A nanobody against a saccharopine dehydrogenase-like oxidoreductase

An isoleucine near the end of the target chain is the landmark of this site, offering both an oily side chain and a backbone open to hydrogen bonding. The target is a vertebrate saccharopine dehydrogenase-like oxidoreductase, possibly just one domain of it, and the binder is a 122-residue nanobody.

Target: MEINQRPYHLVVFGASGFTGQFVAEEVAREQVASGQSSSLPWAVAGRSREKLQRVLERAALKLGRPTLSSKVGIIICDVTNPASLDEMAKQAAIVLNCVGPYRFYGEPVVKACVENGTSCIDICGEPQTPLKH

Starting nanobody: QVQLVESGGGSVQPGESLRLSCQASGRFYLIIEMAWYRQAPGKQRELVARISFGGGTAYGDSAWGRFTISRDNTRNTVYLQMTSLNVEDTAVYYCNGLALSLTPDLRLDNYWGRGTQVTVSS

Modelled complex:
């Protein structure tokens, strides 16, 4: 099962949250700038289809691209539901996690990604305490 | 390609402040983390501060309590506000960006600026 055979290269998890909507807008902006031949299949993920659709519609308006929301996947995924995390992770090569980790080393999103061979990048990471202060 | 351009370096007296800026440019990337490093003469390059796209920060020992990193994602710019500067802060300060390629290869790469000199002397 090759990672590049999955439906999405990139999933923005938590895309309706405060940070996640900025990440989704930035990905959308770069995809529009890259043109049709360079664009990647990508999706937004979260608990509410309606909120995710509104994020995409707002991005479409800002970028002047009314078809954006029909070209971006939507995945319903709840961080408290391990099965939904697995279903999300297996569809992606990379998950950009915009749902803050519970702790540095116990995050359920990372677990689902590791188990499915998916790369997980934590965008909302909390500040680390300096070791010597 | 991502290009990082630092500005704001210069010469100041001990106790003064400086603000460094670094602007990232390039297409088809998401800059997921930006950082400042520094290298004083005869020393190894060391982390000063880093900031994630979501605003999470971390500071090196030399910066703690005196320096503040911040980021403007709409301009792809990172700042380092340095206060209470002393002679030991004299160094070349380098901007670093960790960028995710938004192309089919989906690569993470580090990019470096050319550096900006900060000199603190009385």

Residues are numbered sequentially along each chain, without an antibody numbering scheme. Every structure here is computed, and every effect on binding is a model's judgment of the interface rather than a measurement.

The landmark is the target's Ile123, which begins a loop running to Leu131. At the start, the nanobody's CDR2 binding loop grips Ile123, CDR1 lies along the target helix carrying Glu26 and Glu30, and CDR3 reaches the strand residues Ile94 and Ile121. Each round alters the incumbent, the best design so far, and is compared with it.

Round 1. The CDR1 swap R27Y gives a poorer predicted binder. The binder's Arg27 rests against the target's Ala33 and hydrogen bonds to its backbone, whereas tyrosine only grazes the target's Glu30. A new contact between the binder's Leu100 and the target's Leu96 does not compensate. Arginine's long, flexible arm probably reaches the helix backbone in a way a stiff ring cannot, and Arg27 stays.

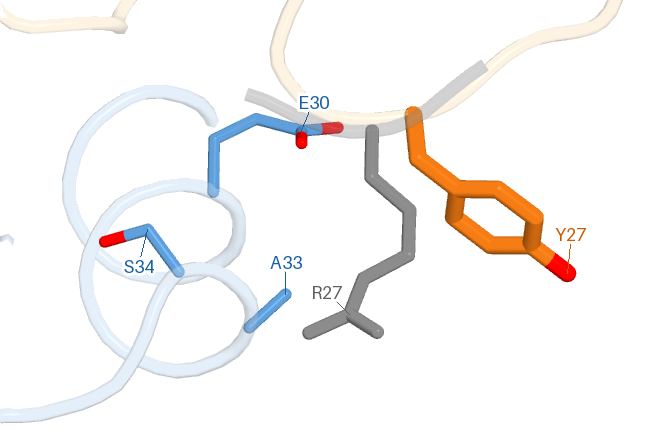
R27Y beside the target's Glu30, Ala33 and Ser34, with the old side chain in gray, the new one in orange and target residues in blue. These views use one predicted model apiece and draw its polar contacts as dashes; a bond that most other predictions lack is treated as absent in the text.

Round 2. With F53Y in CDR2, predicted affinity is higher. Phenylalanine lies against the target's Phe22, Val23 and Ile123. Tyrosine keeps Val23 and Ile123, trades Phe22 for Thr19, and hydrogen bonds to Glu26, while the binder's Leu102 picks up the target's Val27. An oily patch bordered by a carboxylate seems well suited to a ring tipped with a hydroxyl. This design becomes the incumbent.

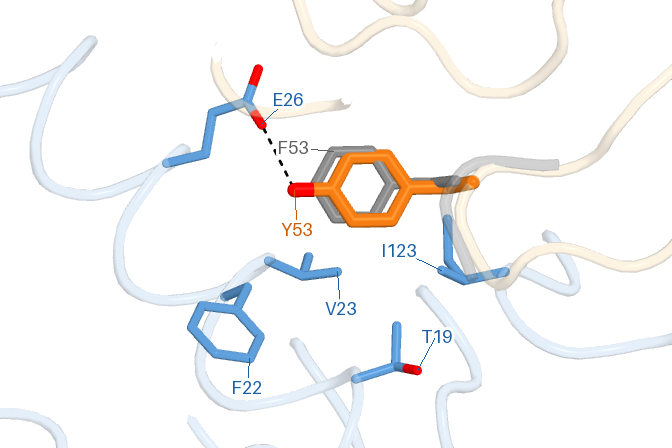
F53Y among the target's Thr19, Phe22, Val23, Glu26 and Ile123.

Round 3. Y53V, at the same position, makes a far poorer predicted binder. Valine touches the target's Phe22 and Ile123 but gives up Thr19, Val23 and the bond to Glu26. The binder's Phe28, Leu30 and Leu102 also lose contacts along the helix, although its Asn73 now meets the target's Phe22. Being hydrophobic is apparently not enough, since valine is too short to bridge Ile123 and the helix as the ring does. Tyr53 remains.

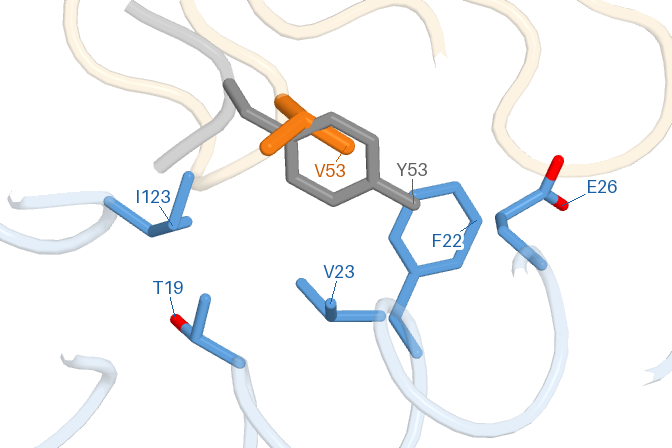
Y53V with the target's Thr19, Phe22, Val23, Glu26 and Ile123.

Round 4. D105P in CDR3 leaves predicted affinity about the same. Neither aspartate nor proline makes a lasting contact with the target. Elsewhere, the binder's Leu106 gains the target's Leu10, while its Ser52 loses a bond to the target's Gly125 backbone and its Leu102 leaves Val27. Proline restricts a loop's backbone, but these rearrangements bring no net benefit, and the swap is not kept.

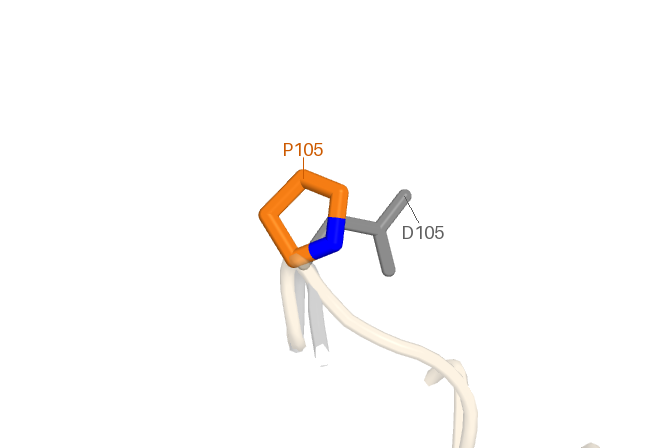
D105P, with no target residue near enough to be drawn.

Round 5. The CDR2 swap S52F yields a better predicted binder. In the incumbent, serine hydrogen bonds to the backbone of the target's Gly125. Phenylalanine gives that up and spreads across Asp122, Ile123, Cys124 and Gly125, and the binder's Gly56 gains a backbone-to-backbone bond with the target's Cys124. Glycine leaves the target's main chain exposed, so a flat ring can lie close, and that broad cover is plausibly worth more than serine's bond. Phe52 is carried forward.

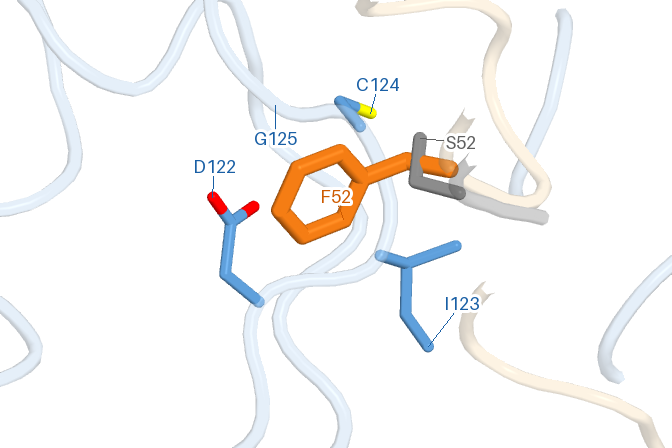
S52F against the target's Asp122, Ile123, Cys124 and Gly125.

Round 6. F28H in CDR1, F52L and G54L in CDR2, and L106S in CDR3 arrive together, and predicted affinity is much lower. The model cannot place this variant reliably, so only the old contacts can be read. The binder's Phe28 merely brushes the target's Glu30, but Phe52 covers the Ile123 loop, Gly54 bonds to the Ile123 backbone, and Leu106 sits among the target's Leu10, Leu40 and Ile94. Disturbing several anchors at once may explain the result, with no single swap identifiable as the cause. The incumbent stands.

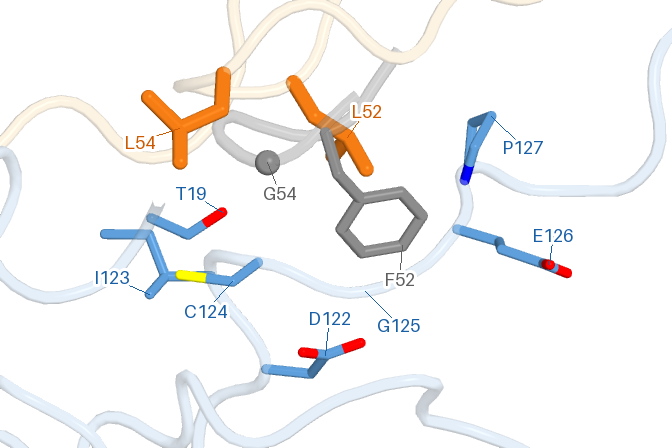
F52L and G54L near the target's Thr19 and the stretch from Asp122 to Pro127.

Round 7. After A58D in CDR2, predicted affinity is essentially unchanged. Alanine only skims the target's Thr129, and aspartate finds no regular partner. A charge at the rim can probably stay in water at little cost or benefit. Ala58 is retained.

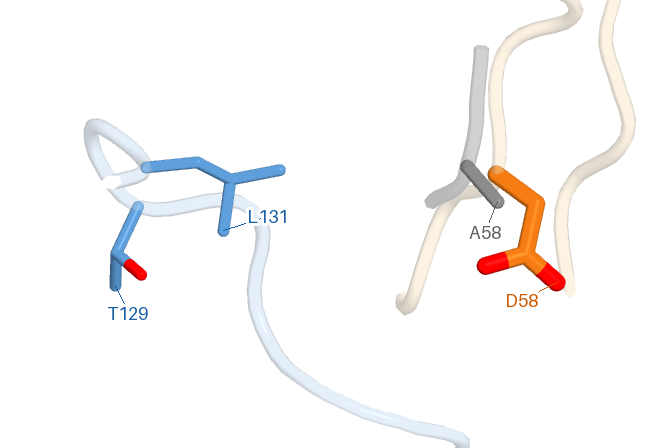
A58D near the target's Thr129 and Leu131.

Round 8. T103S in CDR3 is neither a better nor a poorer predicted binder. Both side chains stay clear of the target, so removing threonine's methyl group has little to act on. The incumbent keeps Thr103.

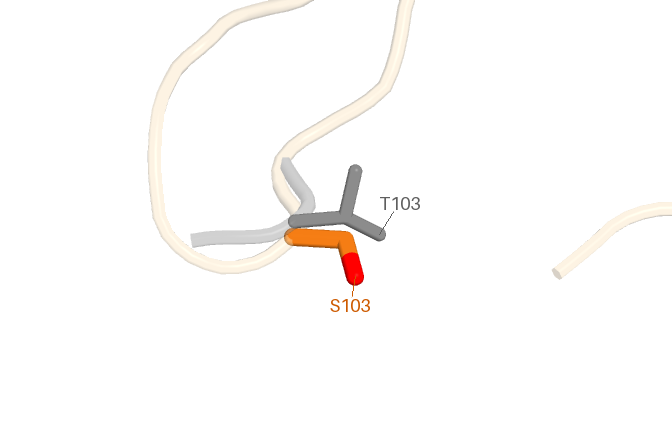
T103S, shown without target residues because none lies close enough.

Round 9. Combining R50M, F52N, G56K and Y59W, all in CDR2, lowers predicted affinity. Asn52 bonds to the target's Gly125 backbone but loses the ring's broad cover. Lys56 only brushes the loop where glycine bonded to Cys124, and Trp59 loses tyrosine's contact with the target's Gln128 and its backbone bond to Leu131. The nanobody shifts, with its Met50 and Glu33 now meeting the target's Pro127 and Glu33 also bonding to the Gln128 backbone. The new grip appears worth less than the old, though blame cannot be divided among the swaps. None is kept.

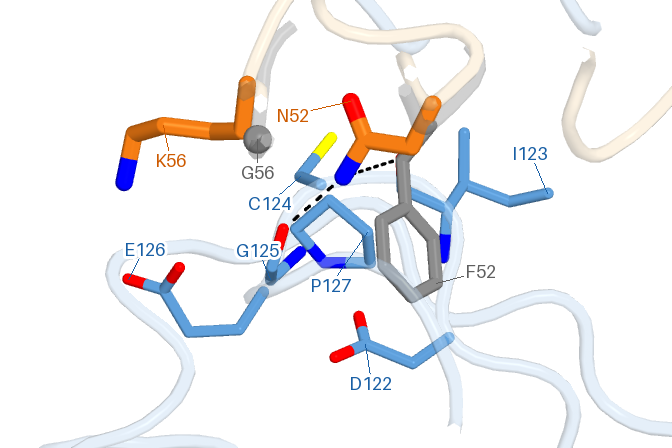
F52N and G56K along the target's loop from Asp122 to Pro127.

Round 10. F28G, Y29S and E33I in CDR1, with G56N in CDR2, produce a poorer predicted binder. The binder's Tyr29 leans on the target's Glu30 and Leu40, while serine just reaches Glu26. Gly28 replaces a glancing contact with a backbone bond to the target's Glu30, and binder position 33 stays out of contact. Asn56 bonds to the backbone of the target's Cys124 and Gly125 and lies along Gly125, Glu126 and Pro127; the binder's Tyr59 and Trp64 also gain contacts with Gln128. Losing the Tyr29 ring may outweigh these gains, but it is not tested alone. The incumbent holds.

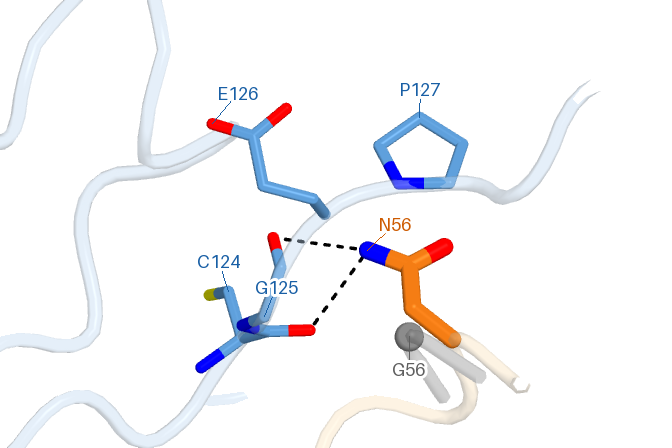
G56N beside the target's Cys124, Gly125, Glu126 and Pro127.

Round 11. I32V in CDR1, G56N and T57A in CDR2, and T103S in CDR3 together raise predicted affinity. Val32 keeps isoleucine's contacts with the target's Ile121 and Ile123, Ala57 skims the target loop much as threonine did, and Ser103 touches nothing. Asn56 again replaces glycine's bond to Cys124 with bonds to the Cys124 and Gly125 backbone and contact out to Pro127. An amide can both donate and accept hydrogen bonds, which suits exposed main chain. That is the most visible change, but it also appears in round 10 and is never isolated, so the credit belongs to the set. All four swaps enter the incumbent.

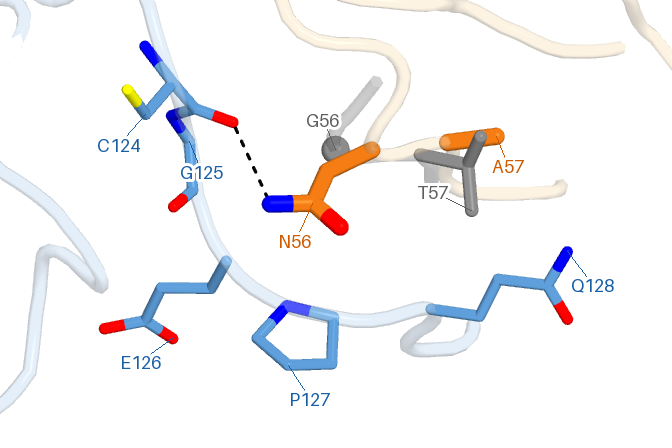
G56N and T57A along the target's loop from Cys124 to Gln128.

Round 12. With F28Y and L30D in CDR1 and R50S and Y53S in CDR2, the design is a much poorer predicted binder. No trustworthy placement emerges. In the incumbent, the binder's Phe28 and Arg50 make little or no contact, but its Leu30 and Tyr53 both cover the target's Val23 and Glu26. Aspartate would put a negative charge next to that glutamate, and serine would remove the ring, echoing round 3. Either could contribute, and the whole set is dropped.

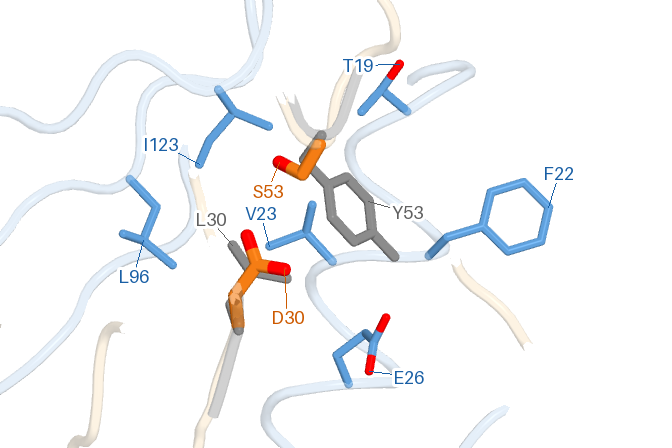
Y53S and L30D laid onto the earlier design's pose, near the target's Thr19, Phe22, Val23, Glu26, Leu96 and Ile123.

Round 13. A58E in CDR2 makes no appreciable difference to predicted affinity. Like aspartate in round 7, glutamate loses alanine's faint touch on the target's Thr129 and finds nothing in its place, despite its longer reach. Ala58 stays.

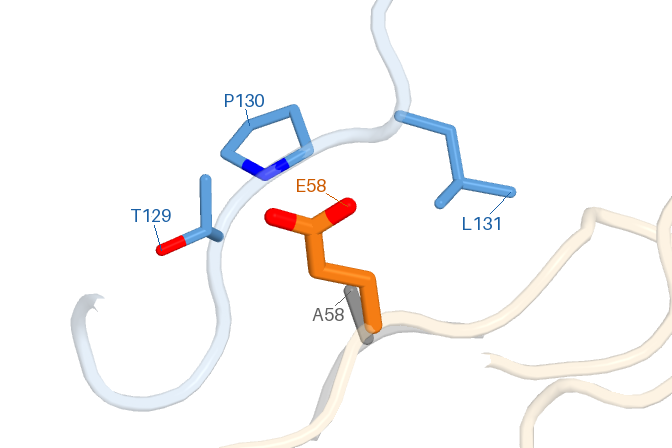
A58E near the target's Thr129, Pro130 and Leu131.

Round 14. Predicted affinity falls steeply with G54F in CDR2. Glycine makes a backbone-to-backbone bond with the target's Ile123; phenylalanine instead presses against Thr19, Val23, Ile123 and Cys124. Its neighbors suffer: the binder's Tyr53 loses Thr19, its Leu30 loses Glu26, and its Asn56 loses the bond to Cys124. Glycine probably allows a close approach that a bulky side chain obstructs, which would also fit G54L in round 6. Gly54 is retained.

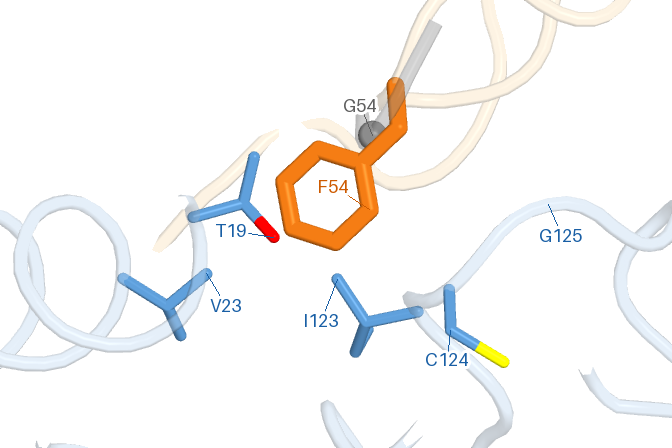
G54F among the target's Thr19, Val23, Ile123, Cys124 and Gly125.

Round 15. R50F in CDR2 gives a poorer predicted binder. Neither residue is in regular contact with the target, so direct contacts do not explain the result. The binder's Val32 loses the target's Ile123 and its Asn56 loses the bond to Gly125, while its Leu106 gains His9. Arg50 may help position the binding loops, and it stays.

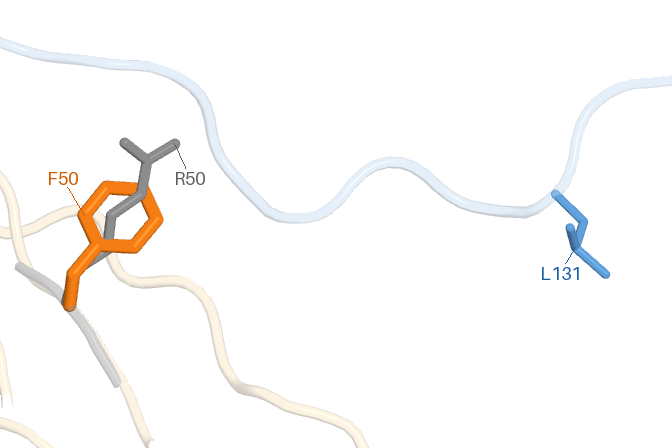
R50F with the target's Leu131.

The best design is the incumbent from round 11, carrying I32V, S52F, F53Y, G56N, T57A and T103S. It is a far better predicted binder than the start, and the model is confident of its interface.

Final nanobody: QVQLVESGGGSVQPGESLRLSCQASGRFYLIVEMAWYRQAPGKQRELVARIFYGGNAAYGDSAWGRFTISRDNTRNTVYLQMTSLNVEDTAVYYCNGLALSLSPDLRLDNYWGRGTQVTVSS

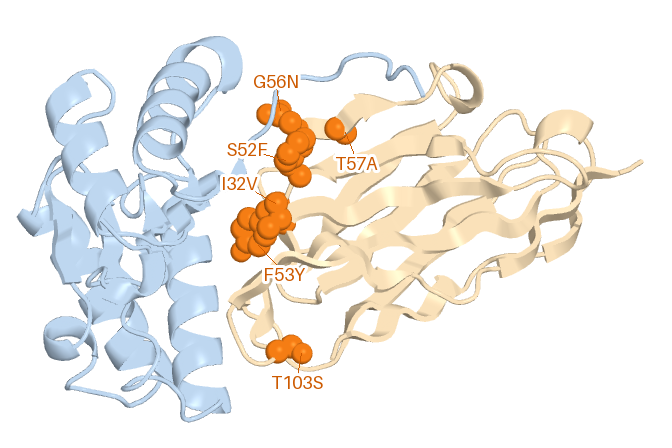
The whole final complex, with the target in pale blue, the binder in pale orange and side chains that differ from the start as orange spheres.

The predictions favor a binder whose CDR2 wraps the target's Ile123 and the backbone that follows. That means a flat aromatic ring at binder position 52, a tyrosine at 53 that spans Ile123 and Val23 while bonding to Glu26, and a glycine at 54 for close backbone pairing. Asparagine at 56 suits the exposed loop, although its support comes only from a combined change.

Around this core, the favored design holds the target helix with Arg27, which forms a salt bridge to Glu30 in the final model, and with Tyr29 and Leu30. The binder's Val32, Leu100, Leu106 and Leu108 supply aliphatic cover for the target's strand residues Leu10, Ile94, Leu96 and Ile121. The swaps tried at binder positions 58, 103 and 105 matter little on their own. The predictions argue against shrinking Tyr53, adding bulk at Gly54, or replacing Arg27 or Arg50 with an aromatic ring.